# Editing a nanobody against a Burkholderia TOBE domain protein

The target is a TOBE domain-containing protein from Burkholderia, and the sequence here may be just one domain of it. The site consists mostly of strands and loops, with an acidic stretch, a tryptophan and several basic side chains.

Target sequence: LAEFIGSTNLFEGRVVEDEPDHIFVESDDLEARMYVSHGVTGPLGMPVGISVRPERVHVSREKPGTKHNWARGVVTDIAYMGSYSLYHVRLPSGKTVVSNLSSSHLMNDNAPAWNDDVFVSWSPASGVVLTQ

Starting nanobody: EVQLVESGGGVVQPGGSLRLSCAASGSIPGVISMAWYRQAPGKQRELVALISRIGRIESADSVKGRFTISRVNAKDTVYLQMNSLRPEDTALYYCYMETKDFDEENDYWGQGTLVTVSS

A model of the two together, with the target as the first chain:
Amino acid sequence: LAEFIGSTNLFEGRVVEDEPDHIFVESDDLEARMYVSHGVTGPLGMPVGISVRPERVHVSREKPGTKHNWARGVVTDIAYMGSYSLYHVRLPSGKTVVSNLSSSHLMNDNAPAWNDDVFVSWSPASGVVLTQ
Amino acid sequence: EVQLVESGGGVVQPGGSLRLSCAASGSIPGVISMAWYRQAPGKQRELVALISRIGRIESADSVKGRFTISRVNAKDTVYLQMNSLRPEDTALYYCYMETKDFDEENDYWGQGTLVTVSS
Repeated sequence: LAEFIGSTNLFEGRVVEDEPDHIFVESDDLEARMYVSHGVTGPLGMPVGISVRPERVHVSREKPGTKHNWARGVVTDIAYMGSYSLYHVRLPSGKTVVSNLSSSHLMNDNAPAWNDDVFVSWSPASGVVLTQ
Repeated sequence: EVQLVESGGGVVQPGGSLRLSCAASGSIPGVISMAWYRQAPGKQRELVALISRIGRIESADSVKGRFTISRVNAKDTVYLQMNSLRPEDTALYYCYMETKDFDEENDYWGQGTLVTVSS
């Protein structure tokens, strides 16, 4: 497993707050700043990338709770893969976020449809800090 | 705590212009957007214009081409330039700010500034 196959969601930004147990990152891709609960120590203002795997991204018509990173957007594509669905969500910034969710919650009767206004969300632990 | 203070309201003739200003003070956590809403007597409060942290702008159809929202990047101050004013623009105009810290989301409202358009 030394090689990653497939895409990731990469949010380029900079560290705007650095605390012992978290960082905040501002990205032009996101209207809200991102909370990352585990990352490397670095100077404020340094450029960083935050990688969030598609299987860690949730999509819902309802706004998530306060303990999540989120962005609003529009579903632009859905690929049905049998045991999971691959969602593409365009954010106001123009960034497309990809969600690869096998959760039965998204495949139930209430799953978002093409052209729906939705929220994408991920936990603070789902972001991987890339410093170069 | 965030406080929002509006200014610039007043009485103006149809076709005239006004510029509203809103200054945010206090500890300002993660700002998502600032906006202007308005409420005419007997009507519900409605969004007039919004500008997000990344510069995305939304405007009500009724004001597109006439009202322009802008922001000073170094301060949390937002302006609403209102041109070609009409009597139906008469309302109390409220400044609004949406913020998100990780474990808290807040909406802040100013006290409002009155705009009256009459001939």

Residues are numbered sequentially along each chain, not by an antibody scheme. Every structure and outcome here is a computer prediction, and none is a laboratory measurement.

At the start, the binder's CDR2 loop lies along the acidic stretch, with S52, R53, I54 and R56 all reaching target E31. In CDR1, binder I32 rests on target A32 and W70. In CDR3, binder E98 and E105 pair with target K63, while binder K100 and F102 lie against target W70 and Y35, respectively. Each step edits the running best, initially this design.

## V31→I

Does the V31→I variant lose affinity for the target? No, predicted affinity is about the same. This CDR1 residue only grazes target E31, whether valine or isoleucine, so the extra carbon appears to have little to do. The running best keeps V31.

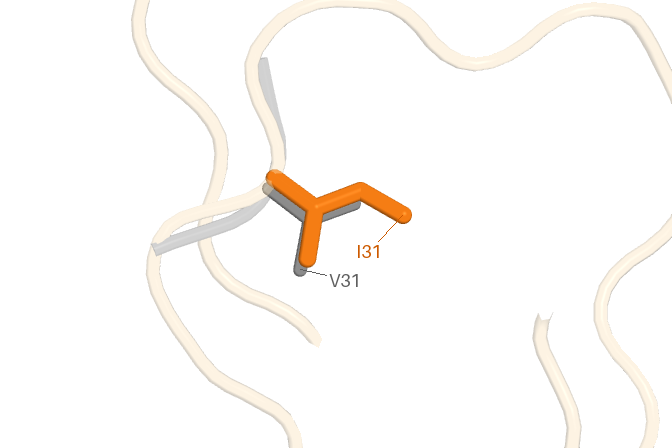
V31→I, with the old side chain gray and the new one orange; target residues, blue in other close-ups, are too distant to be drawn. Throughout, dashed lines are the polar contacts of just the one model drawn; only those that persist from model to model count as bonds in the text.

## G30→D

Would the binder bind better or worse after G30→D? Far worse, by the prediction. G30 in CDR1 brushes target R33, so an acid looks like a natural partner, yet the variant cannot be placed reliably on the target. The loop may need glycine's small size or backbone freedom. G30 stays.

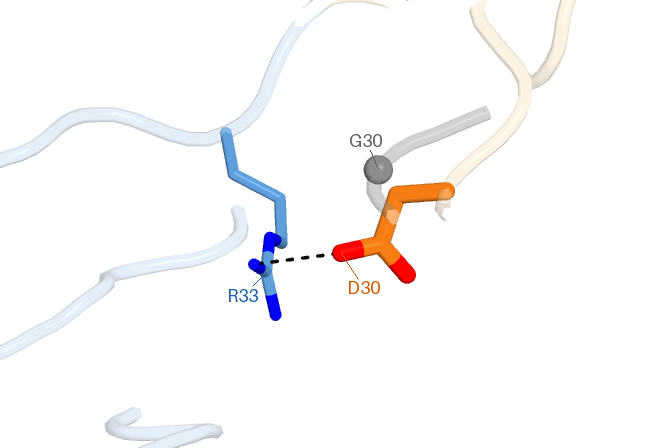
G30→D beside target R33.

## I54→Y

Is I54→Y likely to make the binder stickier? No, it is predicted to be much less sticky. I54 in CDR2 nestles against target D28, E31 and S93, and with tyrosine no convincing complex emerges. Although those neighbors are polar, the space among them may suit a compact aliphatic side chain better than a ring. I54 stays.

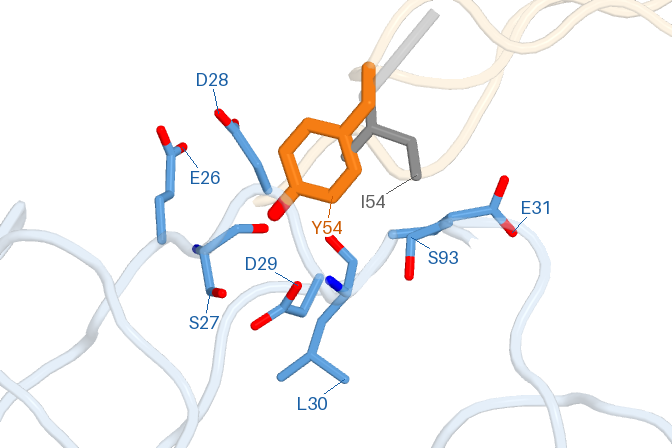
I54→Y laid onto the earlier design's pose, near target D28, E31 and S93.

## K100→M

Should we worry that K100→M might wreck binding? No, it seems to leave predicted binding alone. K100 in CDR3 hydrogen-bonds to the backbone of target T66 and H68 and leans on target W70, whereas methionine only skims T66 and W70.

Binder E105 also loses its hold on those two residues. Gains nearby may compensate: binder D101 forms a salt bridge with target R33, and binder F102 adds a backbone hydrogen bond to target K67 and contact with H68. The replacement is not kept.

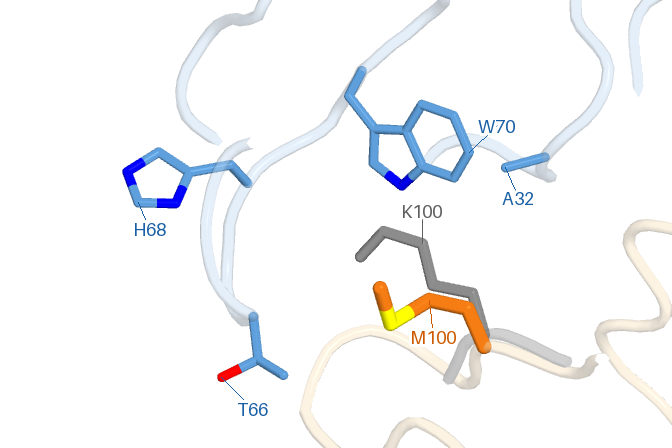
K100→M among target A32, T66, H68 and W70.

## I54→H and K100→Q

How does a variant with I54→H and K100→Q bind compared with the running best? Far more weakly, the prediction says. The replacements alter both the CDR2 packing around target E31 and the CDR3 contact with target W70. No dependable arrangement results, and this step alone cannot apportion the blame. The pair is dropped.

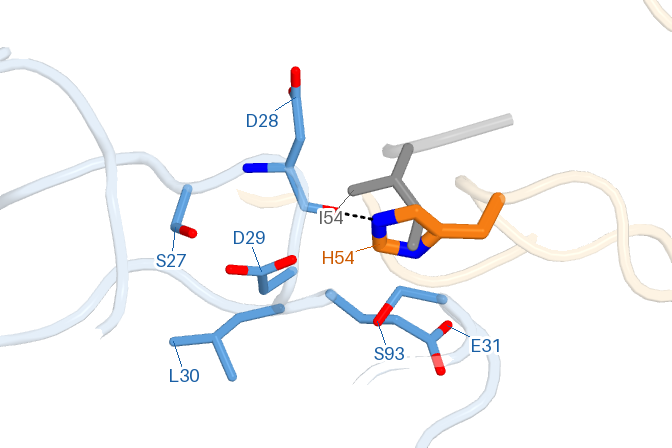
I54→H near target D28, E31 and S93.

## I32→V and D101→Y

What is the binding outcome of I32→V with D101→Y? Severely impaired predicted binding. Valine shortens a side chain that rests on target A32 and W70, while tyrosine puts a bulky ring where D101 in CDR3 lightly touches target F24 and R33. The variant's placement is uncertain, and either change could be responsible. Neither is kept here.

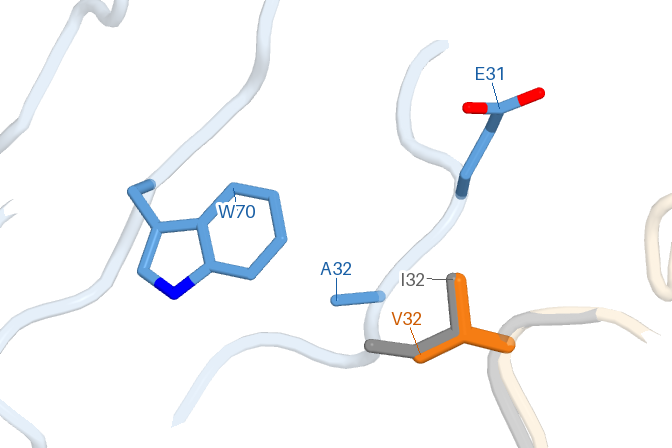
I32→V laid onto the earlier design's pose, with target E31, A32 and W70.

## R56→K and F102→V

Does combining R56→K and F102→V cost affinity? Yes, predicted affinity falls. Lysine keeps R56's contact with target P92 and avoids its close approach to the like-charged target R72, but loses the salt bridge to target E31.

F102 spans target Y35, K67 and P124, whereas the smaller valine settles against target F24 and Y35. The missing salt bridge, the missing ring or both could explain the decline. R56 and F102 stay.

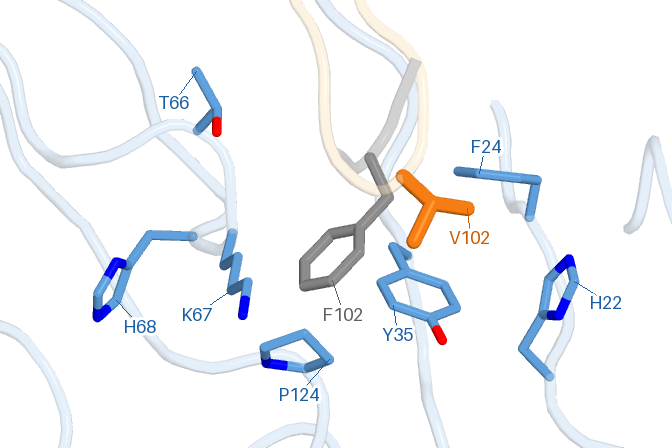
F102→V with target F24, Y35, K67 and P124.

## I54→H and E105→H

Is binding better or worse after I54→H and E105→H? Much worse, as modelled, with no trustworthy fit. Histidine puts a polar ring in place of the isoleucine beside target E31. In CDR3 it replaces an acid that pairs with target K63 and hydrogen-bonds to target W70. Earlier steps make position 54 a suspect, but the effects are not separated. Both are discarded.

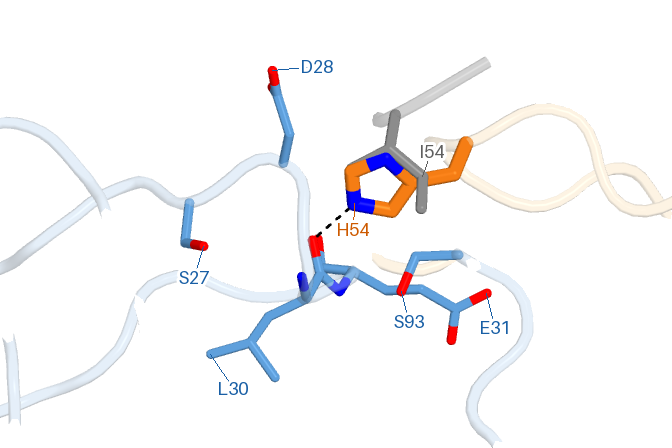
I54→H with target S27, D28, L30, E31 and S93.

## G30→E

Is G30→E likely to make the binder stickier? No, the prediction is far less sticky. Glutamate offers a longer reach toward target R33, which glycine only brushes, but again no clear binding mode appears. Both acids fare poorly, consistent with a need for glycine. G30 remains.

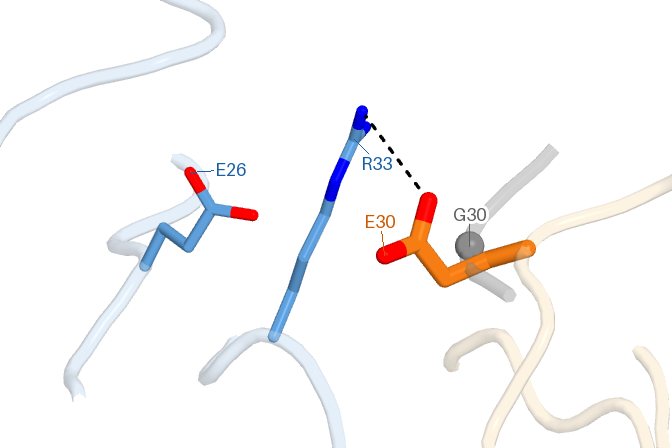
G30→E near target E26 and R33.

## I54→P

Is there reason to fear I54→P? Yes, binding is predicted to worsen sharply, and the binder's position becomes uncertain. Proline constrains the backbone and lacks the branched side chain that meets target D28, E31 and S93. Being nonpolar is apparently not enough here, so isoleucine is retained.

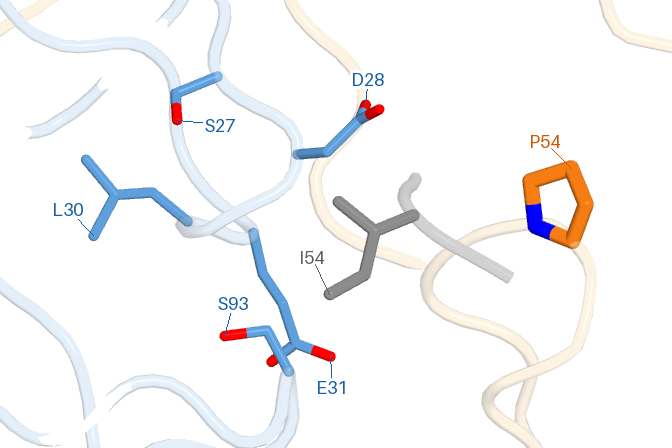
I54→P laid onto the earlier design's pose, beside target D28, E31 and S93.

## I54→N and E104→Y

How does I54→N with E104→Y compare with the running best? It is expected to bind far more weakly. Asparagine is near isoleucine's size but polar, and E104 in CDR3 only grazes target T66. There is no reliable complex to inspect. Lost packing at position 54 would fit the earlier steps, though tyrosine may contribute. Neither is kept.

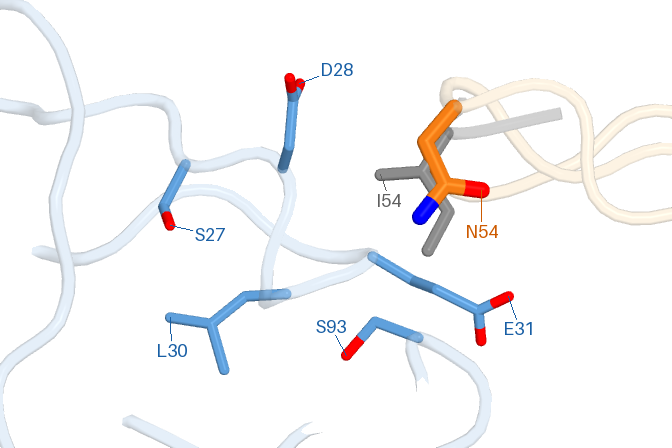
I54→N laid onto the earlier design's pose, among target D28, E31 and S93.

## K100→Q

What does K100→Q do on its own? It improves predicted binding. Glutamine gives up lysine's hydrogen bonds to the target backbone at T66 and H68. It still lies against target W70 and now hydrogen-bonds to it, as binder E105 ceases to. Binder F102 gains a backbone hydrogen bond with target K67.

Methionine also brought that backbone bond without an overall gain, so glutamine's direct hold on W70 is the likelier explanation. The result also points to I54→H as the problem in their earlier pairing. Q100 joins the running best.

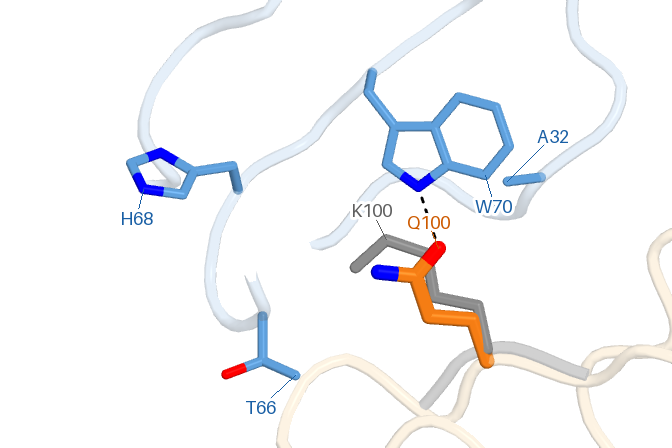
K100→Q with target A32, T66, H68 and W70.

## Q100→K and D101→Y

Does the variant with Q100→K and D101→Y lose affinity? Yes, a large loss is predicted. In the running best, Q100 hydrogen-bonds to target W70 and D101 forms a salt bridge with target R33. The variant has no credible placement. Because it amounts to the starting design plus D101→Y, tyrosine itself seems poorly tolerated, perhaps for its bulk. Both replacements are dropped.

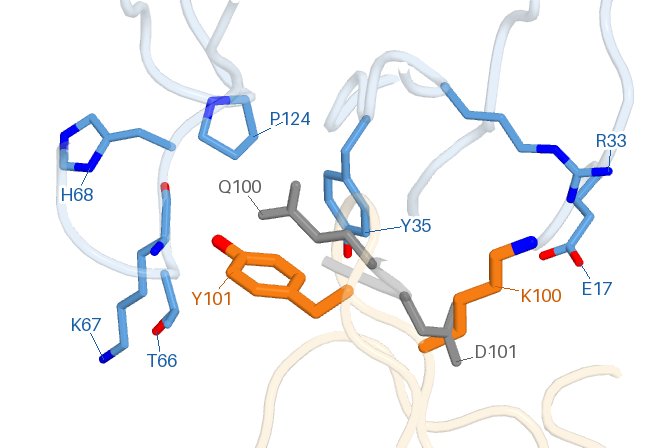
D101→Y and Q100→K near target R33, Y35, T66 and H68.

## P29→K

Would the binder do better or worse with P29→K? Better, according to the prediction. Proline in CDR1 makes only glancing contact with target R33, while lysine reaches target E17 and forms a salt bridge. That new charge pair plausibly explains the gain, though removing proline could also relax the loop. K29 is carried forward alongside Q100.

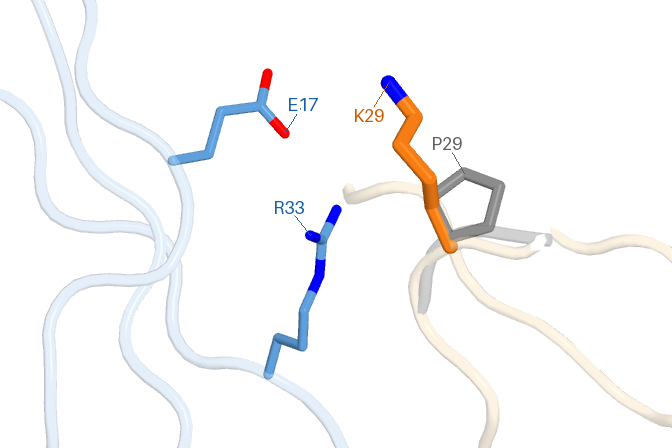
P29→K with target E17 and R33.

## R56→E

Is R56→E likely to give a stickier binder? No, it is computed to be far less sticky. Arginine pairs with target E31 and rests against target P92 and R72, despite sharing R72's charge. Glutamate scarcely reaches any of them and brings a negative charge toward E31.

Binder I54 also loses contact with target L30, and binder E98 loses its salt bridge to target K63. The attraction to E31 seems worth more than relief from R72. R56 stays.

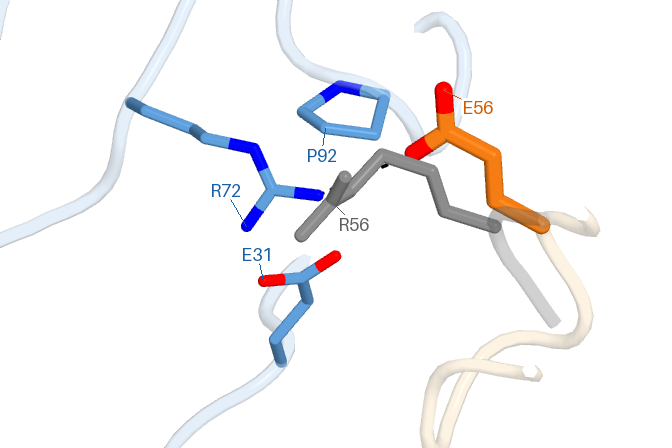
R56→E among target E31, R72 and P92.

## G30→D alongside K29 and Q100

Should we worry about G30→D now that K29 and Q100 are in place? Yes, predicted binding is again far worse. This time aspartate turns glycine's faint contact with target R33 into a salt bridge. Binder D103 also pairs with target K67, although binder I54 slips off target L30.

These contacts do not explain so large a loss. A cost to the loop's shape remains plausible, and G30 is kept.

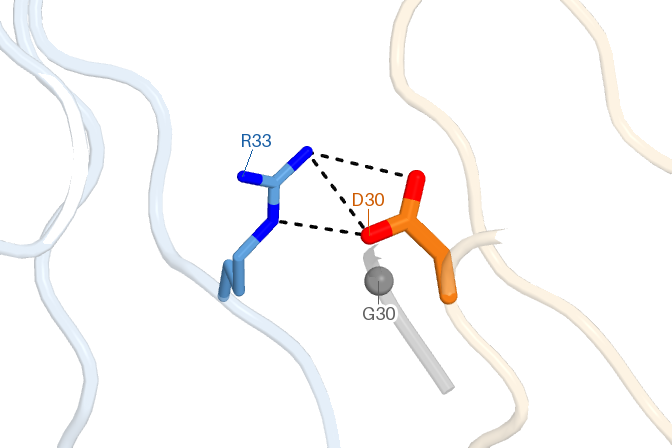
G30→D next to target R33.

## I32→V and D101→N

How does a variant with I32→V and D101→N bind relative to the running best? More tightly, in the prediction. Valine keeps the contacts with target A32 and W70 and adds target E31. Asparagine, close to aspartate in shape, exchanges the salt bridge with target R33 for a hydrogen bond.

Elsewhere, binder R53 loses its hydrogen bond to the backbone of target E31, binder I54 leaves target S93, and binder E105 trades its salt bridge with target K63 for contact with T66. Neither replacement is tested alone, so the credit belongs to the pair, and both are kept.

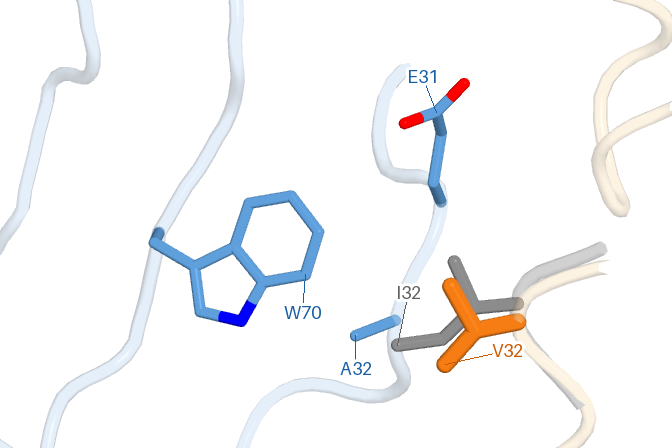
I32→V with target E31, A32 and W70.

## P29→K, I32→V, K100→Q and D101→N together

The best design overall carries these four replacements. It is predicted to bind far better than the starting nanobody, and its interface is modelled with confidence.

Final sequence: EVQLVESGGGVVQPGGSLRLSCAASGSIKGVVSMAWYRQAPGKQRELVALISRIGRIESADSVKGRFTISRVNAKDTVYLQMNSLRPEDTALYYCYMETQNFDEENDYWGQGTLVTVSS

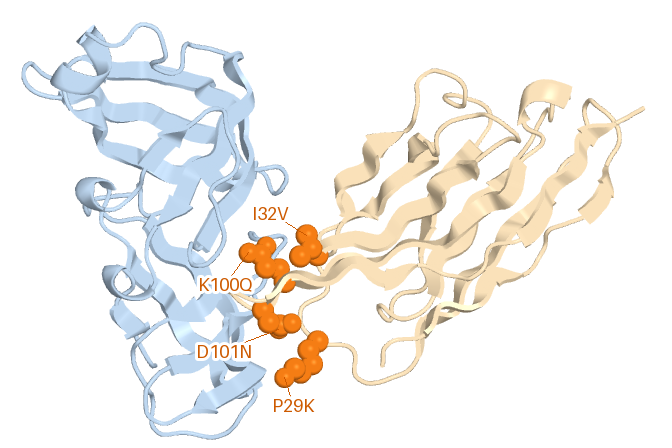
The whole final complex, with the target pale blue, the binder pale orange and the side chains that differ from the start as orange spheres.

## What this target wants from a binder

Along the target's acidic stretch, the predictions favor the original CDR2. Binder S52 hydrogen-bonds to target E31, binder R53 holds the backbone of target S27 and L30, and binder R56 supplies a long, positive partner for E31. Binder position 54 does best with isoleucine, fitted against target D28, L30 and E31.

Around target W70, they favor a small branched hydrophobe at binder position 32 and a glutamine at 100 that can both pack and hydrogen-bond. The ring of binder F102 covers target F24, Y35, K67, H68 and P124. A compact polar residue at binder position 101 meets target R33, while binder K29 and E98 complement target E17 and K63, respectively.

The predictions argue against acids at binder positions 30 and 56, tyrosine at 101, and tyrosine, proline or histidine at 54. Asparagine at 54, lysine at 56, valine at 102, tyrosine at 104 and histidine at 105 appear only in losing pairs, so their individual costs are unknown. Glycine is favored at binder position 30 despite its faint contact, even over an aspartate that makes a salt bridge.